# Designing a minibinder for a Kribbella helix-turn-helix protein

The target is a helix-turn-helix domain-containing protein from Kribbella; the sequence used may represent just one of its domains.

Target sequence: MSELERTRLEDLLGEPLIAPDPLIDVKQAAAVLGLTPSAVRSLLRSGVLPHEEPADGRRPTRTMRLAQVLAWAKEPSRITVAVAAGILGESATAVHRLTAVRLLNWYGGLLPLDRGEVEKLVTRRRDWLTLAEAASALRVSPEEVHDLLRSGALTHTSDVSRPVDQEQLPRSV

Starting binder, 65 residues: SEMQEIAERIQAGGLSGEEIQDLQRRVEQLYDEGELNYAEVDELDDLFAEYRVAKAEAEERQAAQ

Structure prediction before any mutation:
């Protein structure tokens, strides 16, 4: 690591960099990544950014390895809402709904979404059916599918527009 | 409480992008000061996300006219 990189990191961390790979907290990770602390917490909740428990006590605020945070920062895959909408085949409003139900993380700024996460969601959503698709697969009306979801006979996905995971349906072929 | 005031401002709408950023910065200050816990910050983050949905829906209606 160069002396310039070290000085910049110390400025962002707000402390001297003594250990080569220290544990850092949400505020420090946010500074290093150029994100809000809220975005960093979303990364932790989703498992995109790993965290560790401290080795020696009850100090749970410093849970991220600096090296792992920096490795994530070197993967420049952030995209706009418009690009994400194009990849998903959805409206911008639908993309915002996906962030609201936490199927996509919101990173803020000019490039608030992650391409890898969006592409992974495209793959996951292939298994989730619309109300109409589920009705066709079950050979019932969409109203009957809605009733099955309301009663709990079918489990609802978090995606309002694609509420039925086809895993729970009989195989049609 | 300041949490309730922030929540009411988000839910009332009409906030500029700068105003949203200022509220988010204030939420992080309150978290750092111990005035909000992790669950309370998560609740406010959900309101920020709902605000983005409502704004995008309003923009779609306006563009469709």
């Amino acid at each position: 690591m160069s002396e310039l990189e070290r000085t910049r990191l110390e400025d962002l961390l707000g402390e001297p960099l003594i250990a080569p790979d220290p544990l850092i907290d949400v505020k420090q990770a946010a500074a290093v990544l150029g994100l809000t602390p809220s975005a960093v917490r979303s990364l932790l909740r989703s498992g995109v950014l790993p965290h560790e428990e401290p080795a020696d006590g009850r100090r749970p605020t410093r849970t991220m390895r600096l090296a792992q945070v920096l490795a994530w920062a070197k993967e420049p895959s952030r995209i706009t809402v418009a690009v994400a909408a194009g990849i998903l085949g959805e409206s911008a409003t639908a993309v915002h709904r996906l962030t609201a139900v936490r199927l996509l993380n919101w990173y803020g700024g000019l490039l608030p979404l992650d391409r890898g996460e969006v592409e992974k969601l495209v793959t996951r959503r292939r298994d989730w059916l619309t109300l109409a698709e589920a009705a066709s697969a079950l050979r019932v009306s969409p109203e009957e599918v809605h009733d099955l979801l309301r009663s709990g006979a079918l489990t609802h996905t978090s995606d309002v527009s694609r509420p039925v995971d086809q895993e729970q349906l009989p195989r049609s072929v | 409480s300041e949490m309730q005031e922030i929540a009411e401002r988000i839910q009332a709408g009409g906030l500029s992008g700068e105003e949203i950023q200022d509220l988010q910065r204030r939420v992080e200050q309150l978290y750092d000061e111990g005035e909000l816990n992790y669950a309370e910050v998560d609740e406010l983050d959900d309101l920020f996300a709902e605000y983005r949905v409502a704004k995008a829906e309003a923009e779609e209606r306006q563009a469709a006219q």

The site on the target is mostly helical and rich in positive charge. One part comprises V26, K27, P37, S38, R41 and R45; the other runs from S91 through T93, H96, R97, T99 and A100 to the loop residues R102 and W106. The starting binder meets it mainly with helix 3. All structures and binding changes described here come from computation, not experiment.

## Y38→E

The binder's Y38 rests against target R41 and hydrogen-bonds to its backbone. The Y38→E variant is predicted to associate about as readily as the starting design, which remains the current lead. The glutamate only grazes R41, so the tyrosine's contacts appear dispensable here.

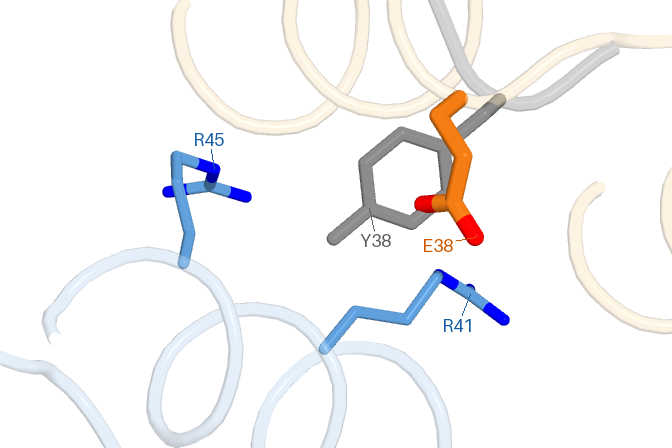
Y38→E near target R41 and R45, with the old side chain in gray, the new one in orange and target residues in blue. Dashes in these pictures mark polar contacts in a single prediction; only those that persist from model to model count as bonds in the text.

## E28→D/A56→S

In the binder, E28 on helix 2 touches target P37 and forms a salt bridge with R41, while A56 on helix 3 lies against target T93 and H96, its backbone hydrogen-bonded to T93. Together the mutations improve predicted binding, and this variant becomes the current lead.

D28 keeps the glutamate's contacts. S56 hydrogen-bonds to both the side chain and backbone of T93, and binder E60 also gains a bond to that backbone. This richer polar network is a plausible cause, although neither mutation is tested alone.

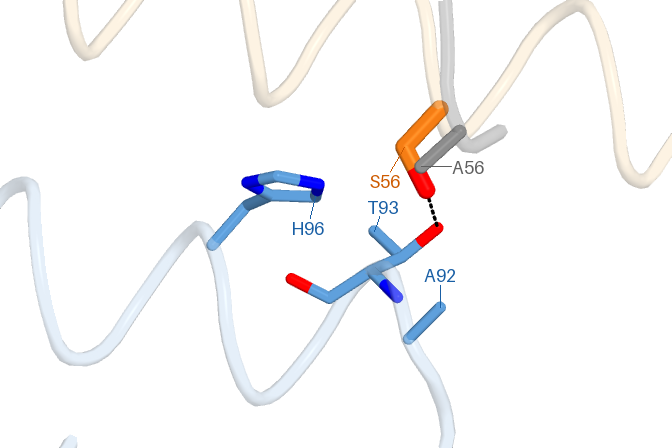
A56→S beside target A92, T93 and H96.

## E50→W/R52→Y

Binder E50 just brushes target A100, whereas R52 lies against target H96 and W106 and hydrogen-bonds to T99. With both replaced, the binder is expected to fall far short of the current lead, and no reliable pose emerges. Tyrosine may lack arginine's flexible reach, but the bulky tryptophan could also be responsible.

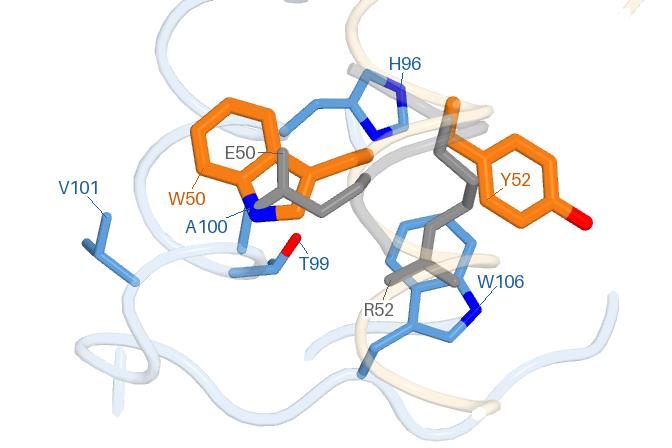
R52→Y/E50→W with target H96, T99, A100, V101 and W106.

## S56→L

Binder S56 sits against target T93 and H96, hydrogen-bonding to T93. The leucine variant is predicted to associate far less readily than the current lead, and cannot be placed with confidence. Leucine has no hydroxyl and is probably too large for a spot that accommodates alanine or serine.

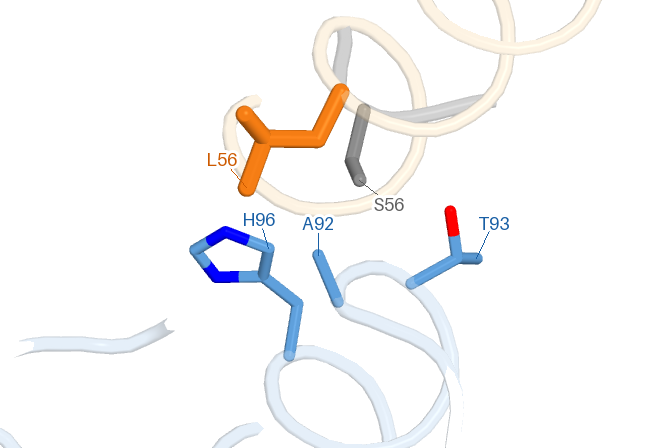
S56→L laid onto the earlier design's pose, beside target A92, T93 and H96.

## D46→N

Binder D46 forms a salt bridge with target R102. Changing it to asparagine leaves modelled binding about the same, and the current lead stands. N46 still hydrogen-bonds to R102, while binder D42 picks up a salt bridge to that arginine, which may compensate for the lost charge.

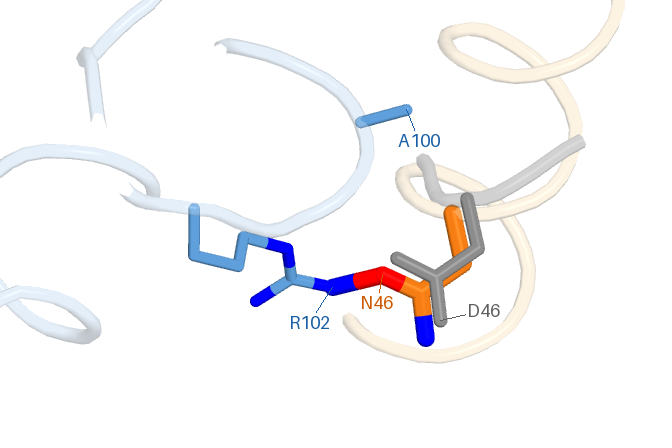
D46→N near target A100 and R102.

## S56→T

This mutation adds a methyl group to binder S56, the hydrogen-bonding partner of target T93. With threonine included, the binder is expected to underperform the current lead.

T56 touches target A92, T93 and H96, but hydrogen-bonds to H96 instead of T93. Farther away, binder V41 loses contact with target R41 and binder D45 loses its bond to target S38, although D42 and E60 gain contacts. Even a small branch seems to alter how the helix sits.

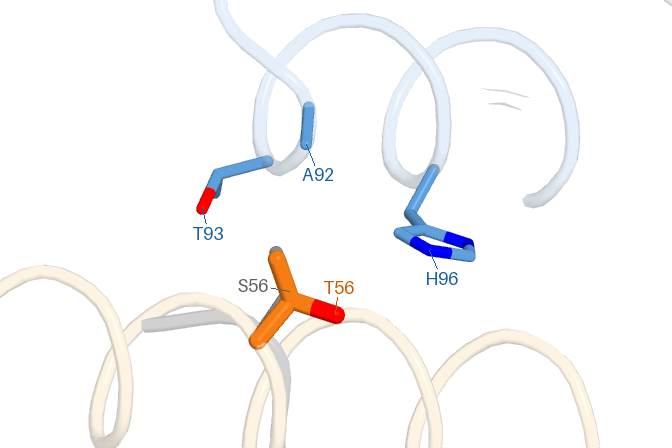
S56→T beside target A92, T93 and H96.

## D42→W

Binder D42 lies against target R45 and forms a salt bridge with it. The tryptophan variant is predicted to associate more readily and becomes the current lead.

W42 presses against R45 and makes a backbone hydrogen bond to it. Binder D46 now bridges to R45, and binder D32 to target K27, while binder D45 loses its links to target S38 and R45. Aromatic rings pair well with arginine's flat, charged end, so the gain may come from covering R45 while a neighbor supplies the countercharge.

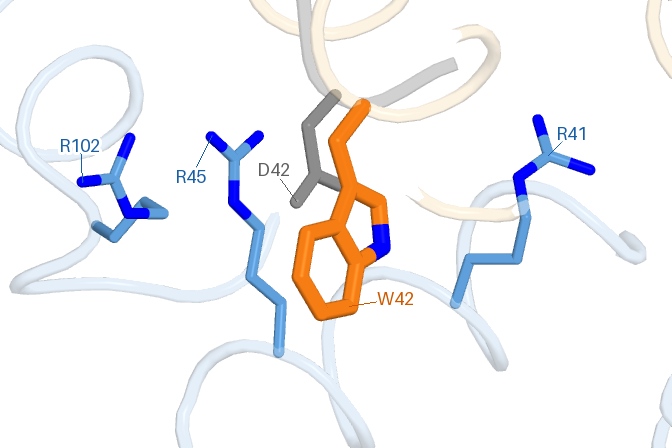
D42→W among target R41, R45 and R102.

## Y31→E/L36→F/D45→L/E50→D

On the binder, Y31 contacts target V26, the loop residue L36 has no lasting partner, D45 now forms a salt bridge with target R41, and E50 skims target A100. These four mutations make predicted binding far worse, leaving no dependable pose, and are dropped. Losing either the tyrosine's packing or the salt bridge could explain this, but the variant cannot separate the causes.

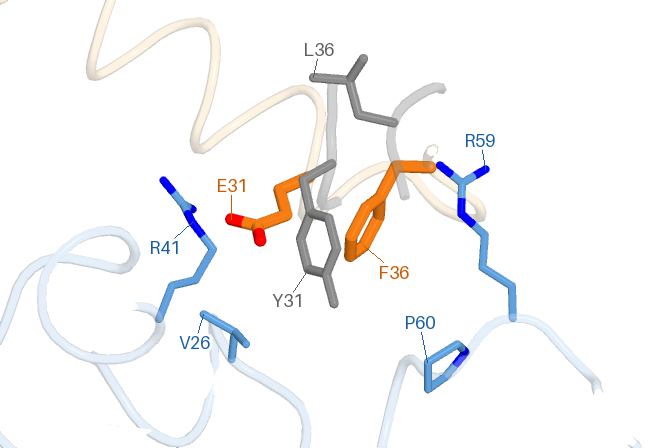
Y31→E/L36→F laid onto the earlier design's pose, with target V26, R41, R59 and P60.

## D45→L

Here only binder D45, the salt-bridge partner of target R41, is replaced. With leucine there, the binder is expected to trail the current lead by a wide margin, again without a reliable pose. A hydrocarbon side chain cannot balance arginine's charge, which is the likely problem. This mutation alone could account for the previous result, though that does not clear the other three.

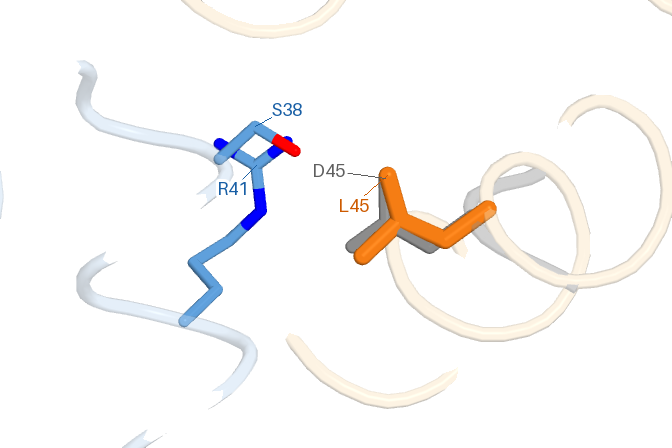
D45→L laid onto the earlier design's pose, near target S38 and R41.

## E50→L

Binder E50 makes only glancing contact with target A100. The leucine variant is predicted to associate more readily and takes over as the current lead. L50 is just as peripheral, so the contacts do not explain the gain.

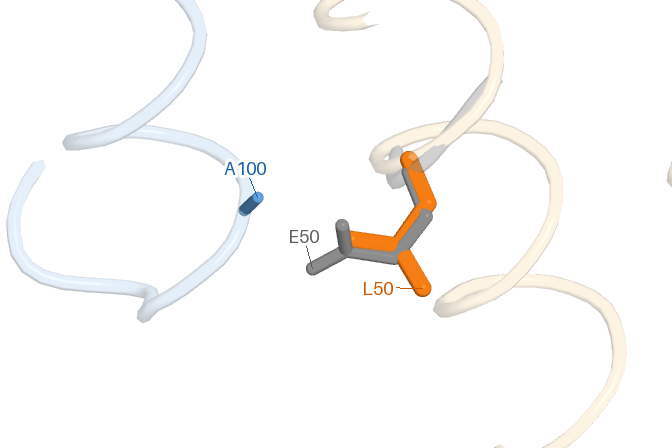
E50→L near target A100.

## I20→A/Y38→E/W42→Y/E57→R

Binder I20 has no persistent target contact, Y38 now grazes target R59, W42 lies on target R45, and E57 touches target T93 and forms a salt bridge with R97. The combination improves modelled binding, and all four mutations pass into the current lead.

A20 and E38 have no regular partners. Y42 keeps the backbone bond to R45 and rests on both target R41 and R45, while R57 gives up the salt bridge and makes a backbone hydrogen bond to T93. Contact with two arginines may help, but no single mutation can be credited.

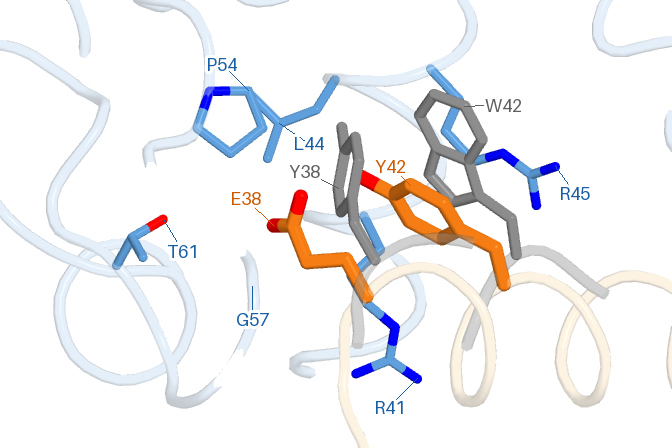
W42→Y/Y38→E with target R41, L44, R45, P54, G57 and T61.

## D28→E/E38→Y

These mutations restore two starting residues. Binder D28 touches target P37 and pairs with R41, while E38 has no consistent contact. With both included, the binder is expected to bind far more weakly than the current lead, and its pose becomes uncertain. The longer acid may fit poorly, or Y38 may conflict with Y42. Either way, residues tolerated earlier need not suit a changed background.

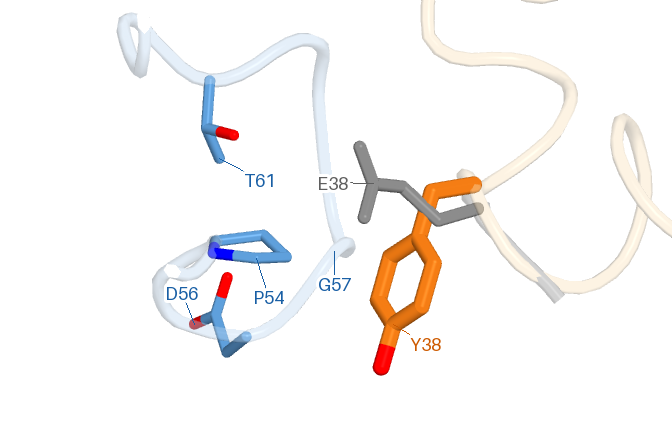
E38→Y laid onto the earlier design's pose, near target P54, D56, G57 and T61.

## Y31→A

Binder Y31, on helix 2, rests against target V26. The alanine variant is predicted to associate far less readily and is set aside.

The pose shifts, leaving A31 in faint contact with target R41. Binder D32 abandons target K27 for R41, binder V41 loses its packing, and binder Y42 bonds to target R102. The large ring probably holds helix 2 in register.

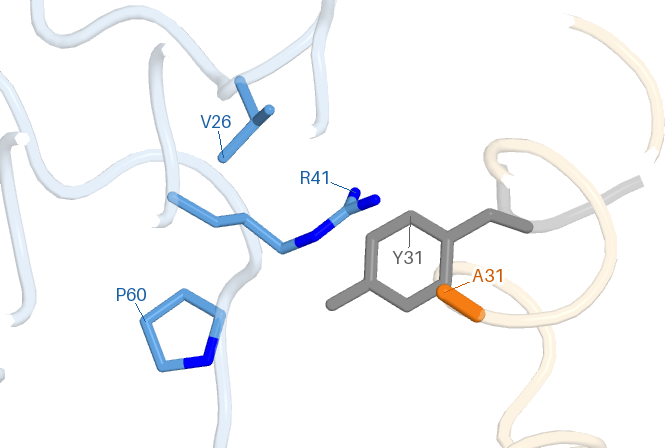
Y31→A with target V26, R41 and P60.

## Q24→N/R52→F

Binder Q24 touches target S38, and R52 reaches target H96, T99 and W106. The pair makes predicted binding far worse, with no trustworthy pose, so the current lead is kept. Phenylalanine cannot reproduce the hydrogen bond to T99, although shortening Q24 may contribute too.

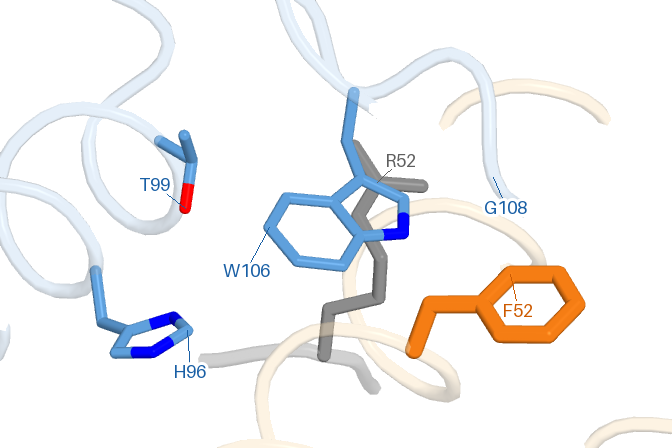
R52→F with target H96, T99, W106 and G108.

## D28→W/E60→N

Binder D28 contacts target P37 and R41, and E60 hydrogen-bonds to the side chain and backbone of target T93. Carrying both mutations, the binder is expected to lag far behind the current lead, and no convincing pose is found. Tryptophan replaces a salt bridge with bulk, while asparagine may be too short to reach T93; their effects cannot be separated.

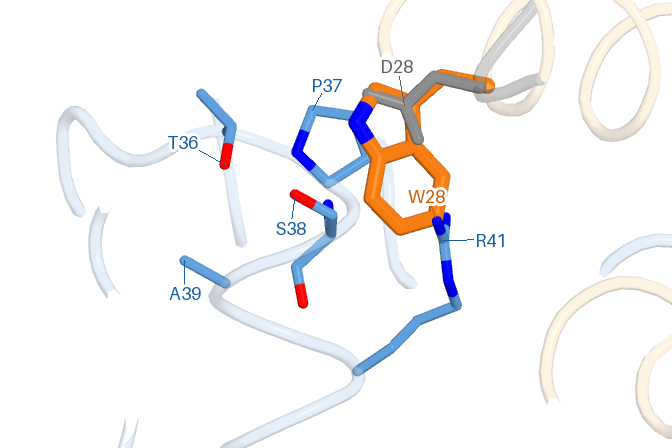
D28→W laid onto the earlier design's pose, with target T36, P37, S38, A39 and R41.

## R52→N

This variant changes only binder R52, which lies along target H96 and W106 and bonds to T99. It is predicted to associate far less readily than the current lead and is not kept.

N52 finds no stable partner and the pose moves, breaking distant contacts to target K27, S38 and R45. Polarity alone seems insufficient. Together with the aromatic substitutions, this suggests that the site needs arginine's combination of length, packing surface and hydrogen bonding.

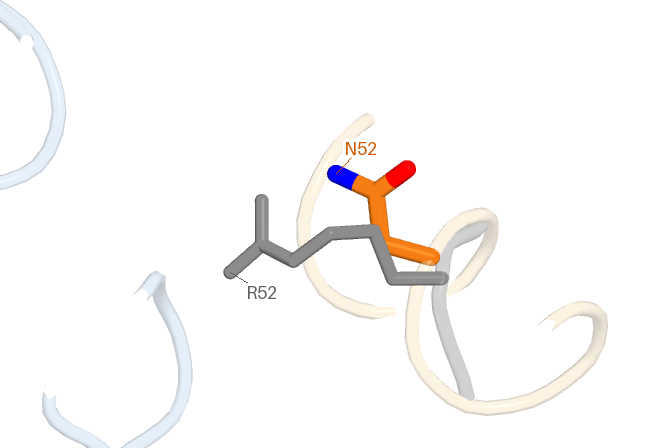
R52→N, with the old binder laid onto the new pose and no target residue close enough to be drawn.

## The final design

The best design overall carries I20→A/E28→D/Y38→E/D42→Y/E50→L/A56→S/E57→R. It is predicted to bind far better than the starting design, with a confidently modelled interface.

Final sequence: SEMQEIAERIQAGGLSGEEAQDLQRRVDQLYDEGELNEAEVYELDDLFALYRVAKSRAEERQAAQ

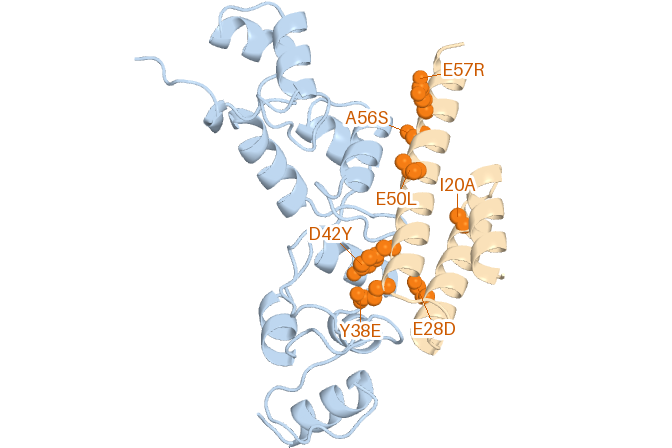
The final complex, with the target in pale blue, the binder in pale orange and side chains that differ from the start as orange spheres.

## What this target wants from a binder

The predictions favor acids and aromatic rings around the target's basic patch. Binder D28 and D45 pair with target R41, D32 with K27, and D46 with R45 and R102; asparagine was tolerated at 46 while D42 was still present. An aromatic residue at binder position 42 covers target R45, and binder Y31 supplies bulk against target V26.

At the other end, they favor binder R52 against target H96, T99 and W106, and a small serine at 56 that joins binder E60 in hydrogen-bonding to target T93. Leucine is preferred to glutamate at binder position 50, for reasons the contacts leave unclear.

The changes to avoid, according to the predictions, are enlarging S56, making D45 hydrophobic, trimming Y31 to alanine and replacing R52. Bulk at position 28 is also suspect, though it was tested only in combination.